User: How can an antibody grip a site where greasy side chains lie among both acidic and basic ones? The target is ribonuclease P protein component 1 from Euryarchaeota.

Target: MSARKILAVLRSGIIGKEVEVLASPDPSLIGVRGEVIDETRKTLKILRGSKAVVLAKENVVLLIDGLRVDGKLLLGRPEERLKKRYRI

Starting Fv: VH: QVQLVQSGAEVKKPGSSVKVSCKASGGILRNYFISWVRQAPGQGLEWMGGIKPLLDITNYAQKFQGRVTITADESTSTAYMELSSLRSEDTAVYYCARSILYVNPSGTLTLIALDIWGQGTTVTVSS VL: QSALTQPASVSASPGQSITISCTGTSSDIGRSKYVSWYQQHPGKAPKLLIFDEKPRSSGVSHRFSGSKSGNTASLTISGLQAEDEADYYCSSDAGNLRLVFGTGTKVTVL

Predicted complex (target, then binder):
């Protein structure tokens, strides 16, 4: 499976995946890690232990499945991103 | 917080094998690329190989091809590095480390950096 | 794959700035988007300082900065402090999910 296909799979849906913040303009978010429990067009909600943390997709760089992923690549709703990914 | 905890020091005779373990806590080993790096006394860092269990990928540095075996056990969240046919030159501290990968525009994976390191395992090979 | 070339040692007084070079080839540094740098104090595991020219790893002082031009990467330590005395290593992608380290540089704070 090519690395480009791996990114396409991640863009189709990341609910349930473990993410870790590698970079953020808010330094208190760097290193925060949790399972994605919800997402909107512009945000991710992750569960850090028992508490939810909301991340702005456009502002973060994430580690997902060992991959550095710019949060801008995840903009849009999952169903909208799925349609775009078929062009790959 | 993700931590990598390695097995204890080993003293080995030439010709034998050593198997070092690396347990990941606070994270999911299956999702990571785990690298192994060694450092002989007074010497620099030397990358040996790595494993990404999710993708069933195992790569080795050419120098160690044929002597090193890197494996992972997802049920115990533990990676292993086994080095066979030990020589005195294999005396070193052996580290495991989590790797950060990058998908370049050509669609290939590249290894960027080792961001979390185990504490190291000293292996002494004496004749 | 040959190790990346670094100076064996660099020294300076507290408060000064130093630059450590890391030279490879077109097959590693010259083609890589990222060069990473590690600090290692005696008896300790290495610690990642920089894996991108701009972003620093979590908990790394802004006094550390990296740059890359052609086949050479550089680490600059500004405002040198006693705790900066350590060994420093660069690393580069070596193709096919392989990594190569530099030869290492011992930094001495006078």
């Amino acid at each position: 499976m090519s690395a480009r296909k791996i990114l396409a799979v991640l863009r189709s849906g990341i609910i349930g995946k473990e993410v870790e913040v590698l970079a953020s303009p808010d330094p208190s978010l760097i290193g925060v890690r949790g399972e994605v429990i919800d997402e909107t067009r512009k945000t991710l909600k992750i569960l850090r232990g028992s508490k939810a943390v909301v991340l702005a997709k456009e502002n973060v760089v994430l580690l997902i499945d060992g991959l550095r992923v710019d949060g801008k690549l995840l903009l849009g709703r999952p169903e909208e991103r799925l349609k775009k990914r078929y062009r790959i | 917080q993700v931590q990598l905890v390695q097995s204890g020091a080993e003293v080995k005779k030439p010709g034998s094998s050593v198997k070092v373990s690396c347990k990941a806590s606070g994270g999911i080993l299956r999702n990571y690329f785990i690298s192994w790096v060694r450092q002989a006394p007074g010497q620099g860092l030397e990358w040996m190989g790595g494993i990404k269990p999710l993708l069933d990928i195992t790569n080795y540095a050419q120098k160690f091809q044929g002597r090193v075996t890197i494996t992972a056990d997802e049920s115990t969240s533990t990676a292993y590095m086994e080095l066979s046919s030990l020589r005195s030159e294999d005396t070193a501290v052996y580290y495991c480390a989590r790797s950060i990968l990058y998908v370049n525009p050509s669609g290939t994976l590249t290894l960027i950096a080792l961001d979390i390191w185990g504490q190291g395992t000293t292996v002494t090979v004496s004749s | 794959q040959s190790a990346l070339t670094q100076p064996a040692s660099v020294s300076a007084s507290p408060g000064q700035s130093i630059t450590i070079s890391c030279t490879g080839t077109s097959s590693d540094i010259g083609r890589s988007k990222y060069v990473s740098w590690y600090q290692q104090h005696p008896g300790k595991a290495p610690k990642l300082l920089i894996f991108d020219e701009k972003p620093r790893s979590s908990g790394v002082s802004h006094r550390f900065s990296g740059s890359k031009s052609g086949n050479t990467a550089s680490l600059t330590i500004s405002g040198l402090q006693a705790e900066d005395e350590a060994d420093y290593y660069c690393s580069s992608d070596a193709g096919n999910l392989r990594l190569v380290f530099g030869t290492g540089t011992k930094v001495t704070v006078l």

Expert: It must cover nonpolar surface without leaving charges buried and unpaired. Every structure and binding effect here, however believable, is computed rather than measured. H: and L: mark the heavy and light chains, each numbered sequentially; unprefixed residues are the target's.

User: What does L:p.Phe51Val do?

Expert: Framework residue L:Phe51 only grazes Arg68. Predicted affinity falls sharply, and the variant cannot be placed reliably. So slight a contact hardly explains this; the ring may support neighbouring loops.

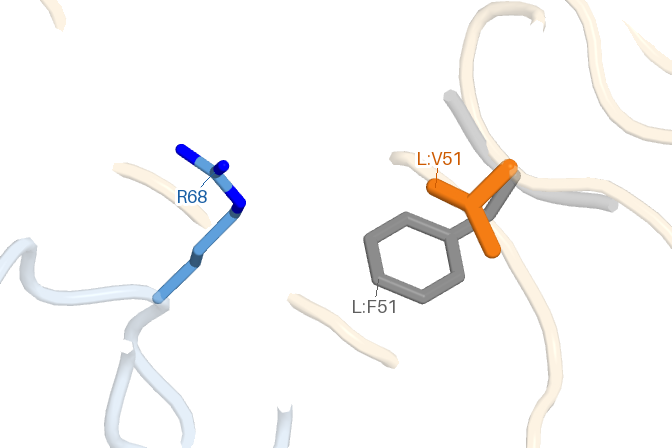
L:p.Phe51Val near Arg68, with the old side chain gray, the new one orange and the target blue. Dashes in these pictures mark polar contacts in a single prediction; the description keeps to bonds found in a majority of the models.

User: And H:p.Gly26Pro/H:p.Leu54Tyr?

Expert: In CDR-H1, the H:Gly26 backbone hydrogen-bonds to Arg33; in CDR-H2, H:Leu54 rests against Asp65. Predicted binding is about the same. Proline just brushes Arg33 and tyrosine finds no lasting partner, so both original contacts seem dispensable.

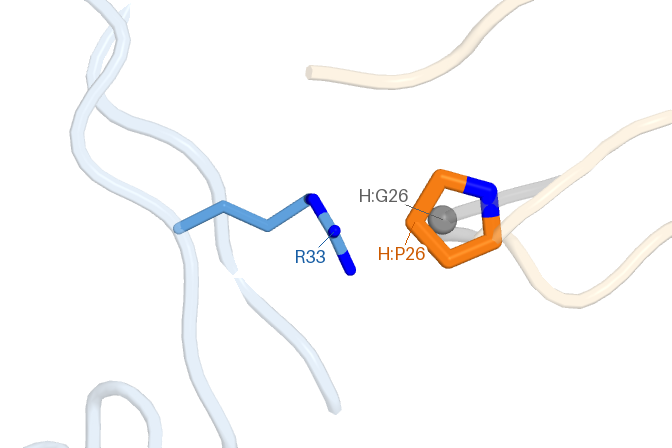
H:p.Gly26Pro beside Arg33.

User: What about H:p.Gly27Asp/H:p.Leu101Arg?

Expert: H:Gly27 skims Arg33, while H:Leu101 in CDR-H3 pairs backbones with Gly66 and Arg68 and leans on Leu67. Predicted binding is far weaker, with no dependable pose. Arginine may suit that nonpolar contact poorly, though the aspartate could contribute.

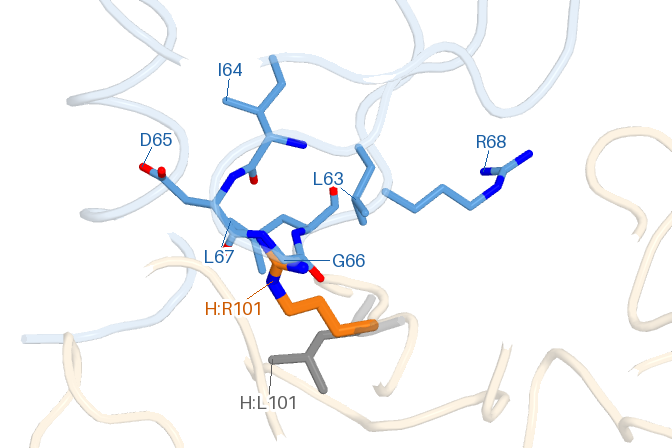
H:p.Leu101Arg beside the stretch from Leu63 to Arg68.

User: Does H:p.Ser106Thr matter?

Expert: H:Ser106 in CDR-H3 has no persistent target contact. Predicted affinity holds level. Threonine makes none either, so its extra methyl probably has nothing to cover.

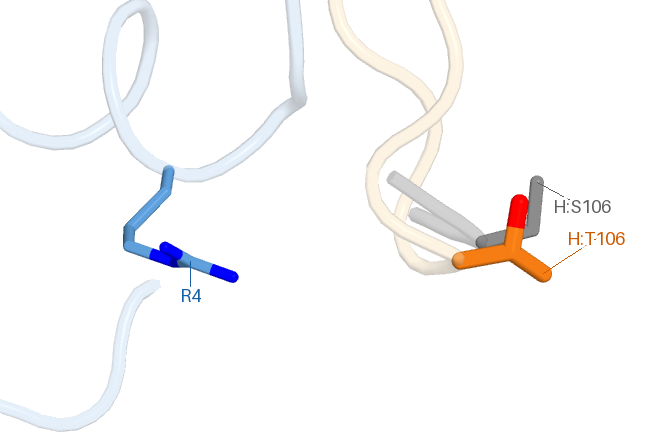
H:p.Ser106Thr near Arg4.

User: How about H:p.Val103Trp?

Expert: H:Val103, in the same loop, nestles against Leu7 and Leu67. This variant is expected to be a much weaker binder. No convincing complex emerges, perhaps because the indole is too bulky for the space between those leucines.

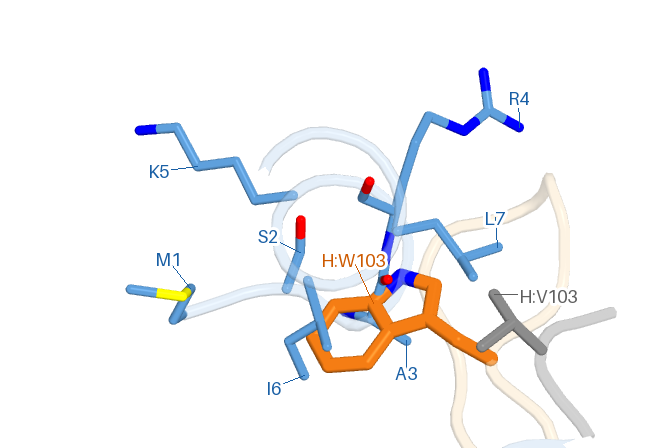
H:p.Val103Trp with Met1 through Leu7.

User: What comes of H:p.Asn31Ser/H:p.Lys52Phe?

Expert: H:Asn31 in CDR-H1 touches Asp65 and pairs backbones with Gly66; H:Lys52 in CDR-H2 hydrogen-bonds to the Asp65 backbone. Predicted affinity rises, and this variant replaces the start as the working design.

Phenylalanine packs against Ile6, while serine scarcely reaches Asp65. The antibody shifts: H:Tyr32 meets Asp65, H:Leu54 leaves it for a backbone hydrogen bond to Lys5, and H:Arg30 approaches the like-charged Lys5. H:Val2 and H:Gly26 release Arg33. Covering nonpolar Ile6 plausibly helps, but neither mutation is tested alone.

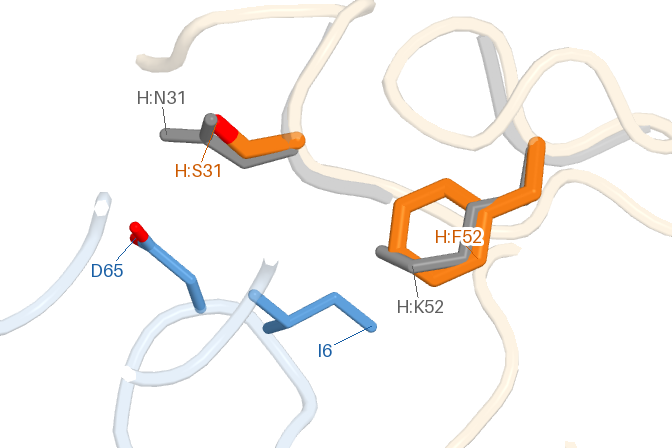
H:p.Asn31Ser/H:p.Lys52Phe with Ile6 and Asp65.

User: And H:p.Ile57Asn/H:p.Arg98Asp?

Expert: H:Ile57 in CDR-H2 has no stable contact; H:Arg98, at the base of CDR-H3, lies against Gly66. The pair is predicted to weaken binding greatly, leaving the pose uncertain. Reversing the charge might repel Asp65 or unsettle the loop, although asparagine's share is unknown.

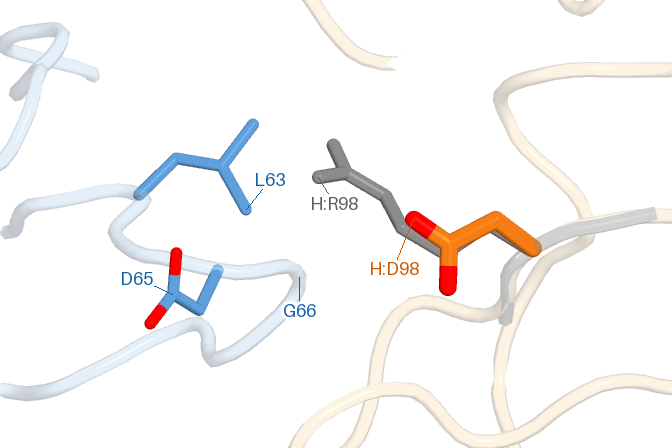
H:p.Arg98Asp near Leu63, Asp65 and Gly66.

User: What happens with H:p.Ile57Leu/L:p.Ser58Asp?

Expert: H:Ile57 still lacks a partner, and L:Ser58 in CDR-L2 hydrogen-bonds to Arg33. Predicted binding is essentially unchanged, so neither mutation is kept. Leucine gains no steady contact. Aspartate forms a salt bridge with Arg33, which may only repay the cost of stripping water from the charges.

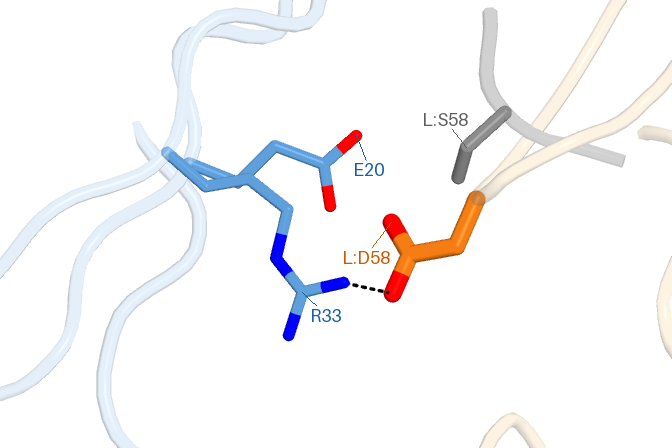
L:p.Ser58Asp with Glu20 and Arg33.

User: How does H:p.Tyr32Glu/H:p.Ile57Val fare?

Expert: H:Tyr32 in CDR-H1 sits against Asp65, while H:Ile57 remains unengaged. Predicted affinity falls steeply, and no trustworthy pose results. Repulsion between glutamate and Asp65 is a likely cause, though not an isolated one.

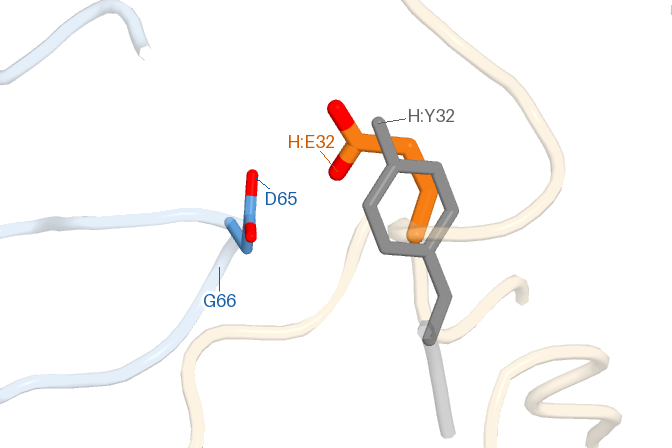
H:p.Tyr32Glu beside Asp65 and Gly66.

User: What of H:p.Gly107Leu?

Expert: H:Gly107 in CDR-H3 shares a backbone hydrogen bond with Ala3. The mutation is predicted to strengthen binding and joins the working design. Leucine keeps that bond and reaches Leu73, while L:Asp52 settles against Arg68. Added nonpolar burial probably accounts for the gain.

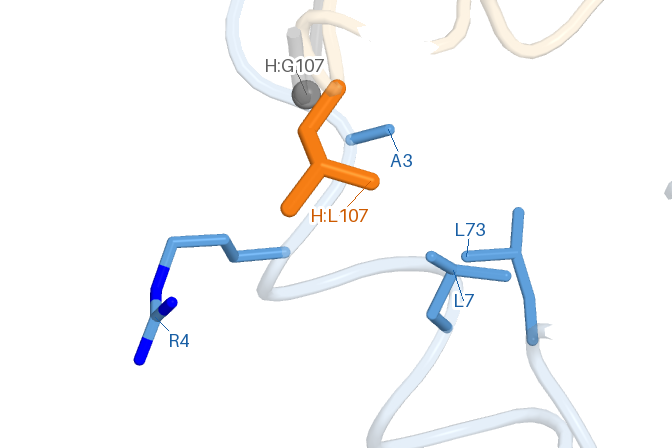
H:p.Gly107Leu among Ala3, Arg4, Leu7 and Leu73.

User: And H:p.Ile112Asp/L:p.Ser58Asp?

Expert: H:Ile112 in CDR-H3 grazes Arg68, and L:Ser58 now only brushes Glu20 and Arg33. Predicted binding is much weaker. H:Asp112 makes a salt bridge with Arg68, but L:Asp58 has no steady partner, and the antibody moves, separating H:Tyr32 from Asp65 and breaking the H:Leu54 bond to Lys5. Since the light-chain mutation is tolerated in an earlier variant, suspicion falls on losing the isoleucine, which may brace the loop.

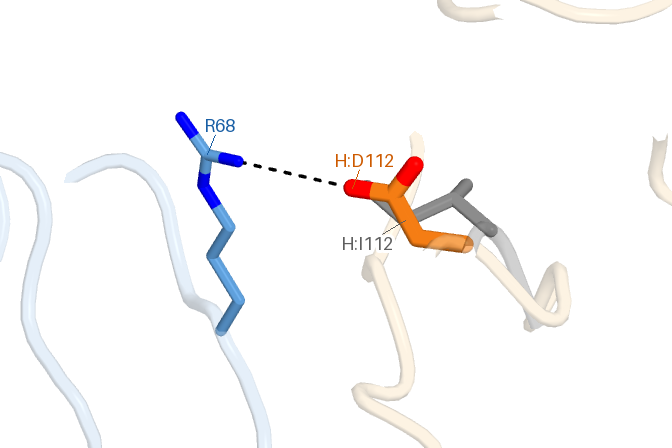
H:p.Ile112Asp beside Arg68.

User: What does H:p.Leu54Phe do?

Expert: H:Leu54 touches Lys5, Ile6 and Val9, and its backbone hydrogen-bonds to Lys5. Predicted affinity falls. The ring retains all three neighbours but loses the bond. Although H:Ser31 gains Asp65, H:Leu107 loses Leu73 and H:Leu109 loses Ile6, suggesting that the bulk disturbs packing elsewhere.

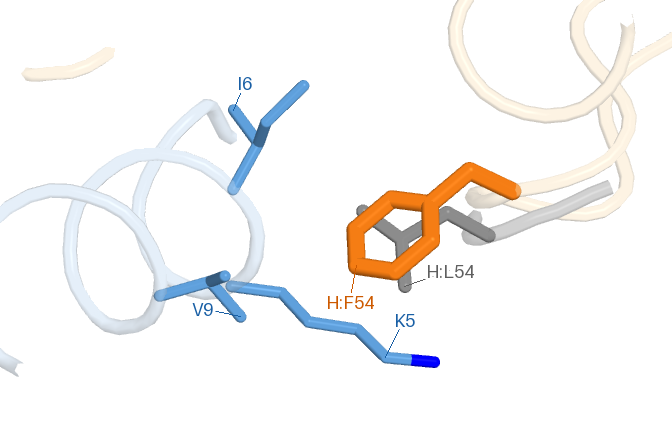
H:p.Leu54Phe with Lys5, Ile6 and Val9.

User: How about H:p.Ile57Thr/H:p.Tyr102Asp?

Expert: H:Ile57 now contacts Met1, and H:Tyr102 in CDR-H3 lies against Arg68. This variant is expected to be a stronger binder and becomes the working design.

Threonine keeps Met1, and aspartate forms a salt bridge with Arg68. L:Arg56 also pairs with Glu20, although L:Lys33 nears the like-charged Arg68 and some packing against Met1, Lys5 and Leu73 disappears. Better charge pairing may outweigh those costs, but the mutations' contributions cannot be separated.

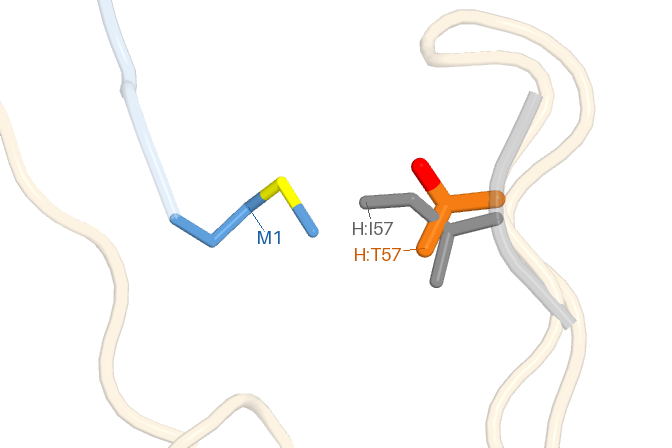
H:p.Ile57Thr beside Met1.

User: And H:p.Leu54Phe/L:p.Ser57Gln?

Expert: H:Leu54 bonds to Lys5 and touches Ile6; L:Ser57 in CDR-L2 hydrogen-bonds to Glu20. Predicted affinity hardly moves, and the working design stands. Both bonds vanish, while phenylalanine covers Lys5, Ile6 and Val9. Leucine packs less extensively in this design, so the ring may now have more to add.

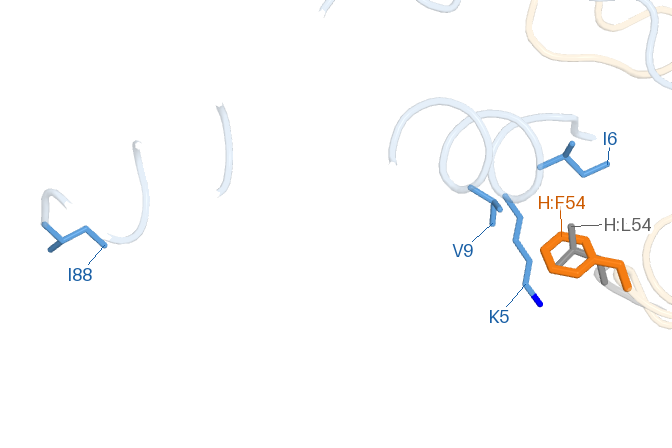
H:p.Leu54Phe with Lys5, Ile6, Val9 and Ile88.

User: What follows from H:p.Leu101Phe/H:p.Leu107Lys?

Expert: H:Leu101 pairs backbones with Gly66 and Arg68 and contacts Leu67; H:Leu107 bonds to Ala3 and rests on Arg4. Together the mutations are predicted to weaken binding severely. Phenylalanine preserves its position's contacts, but lysine loses the Ala3 bond, and packing rearranges elsewhere. A positive charge near Arg4 may be responsible, though the larger ring could also matter.

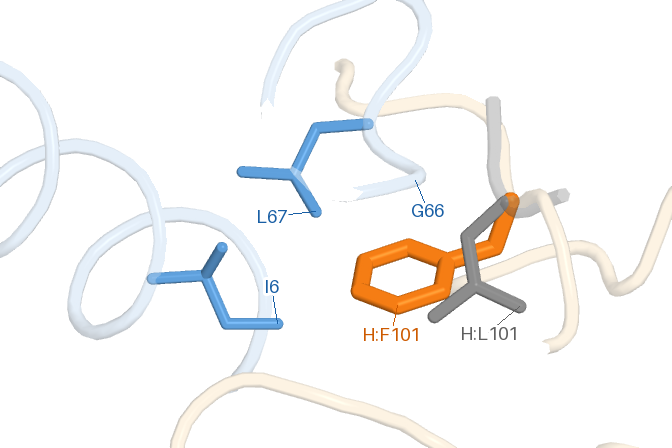
H:p.Leu101Phe near Ile6, Gly66 and Leu67.

User: What about L:p.Asp52Glu?

Expert: L:Asp52 in CDR-L2 only just reaches Arg68. Predicted binding stays much the same, and the mutation is dropped. The longer glutamate forms a salt bridge with Arg68, but L:Tyr34 stops packing there, possibly an even trade.

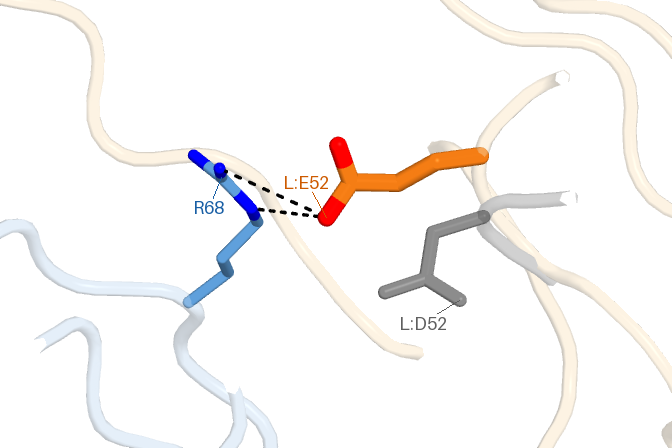
L:p.Asp52Glu beside Arg68.

User: Which design comes out best?

Expert: The one carrying H:p.Asn31Ser/H:p.Lys52Phe/H:p.Ile57Thr/H:p.Tyr102Asp/H:p.Gly107Leu. Its predicted binding is far stronger than the starting design's, and its interface is modelled with confidence.

Final Fv: VH: QVQLVQSGAEVKKPGSSVKVSCKASGGILRSYFISWVRQAPGQGLEWMGGIFPLLDTTNYAQKFQGRVTITADESTSTAYMELSSLRSEDTAVYYCARSILDVNPSLTLTLIALDIWGQGTTVTVSS VL: QSALTQPASVSASPGQSITISCTGTSSDIGRSKYVSWYQQHPGKAPKLLIFDEKPRSSGVSHRFSGSKSGNTASLTISGLQAEDEADYYCSSDAGNLRLVFGTGTKVTVL

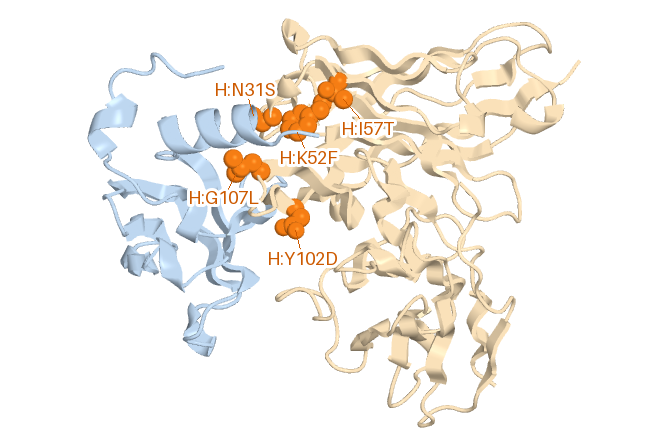
The final complex, with the target pale blue, the binder pale orange and the mutated side chains as orange spheres.

User: So what does this target want from a binder?

Expert: The predictions favor a CDR-H3 that pairs backbones with the target: H:Leu101 and H:Val103 along Gly66 and Arg68, H:Leu107 with Ala3, and H:Leu109 with Met1. They favor nonpolar cover for the target's N-terminal region, with H:Phe52, H:Leu54 and H:Leu55 around Ile6, and leucine over glycine at heavy position 107. Polar partners meet the charges: H:Asp102 and L:Tyr34 at Arg68, and L:Arg56 and L:Ser57 at Glu20.

They argue for keeping the ring of L:Phe51, which ends up against Leu22, and against tryptophan at H:Val103. Less certainly, because the evidence comes from paired mutations, they disfavor acids at heavy positions 32, 98 and 112 and positive charges at 101 and 107. An added salt bridge does not reliably raise predicted affinity, so it is worth little if nearby packing or backbone bonds must give way.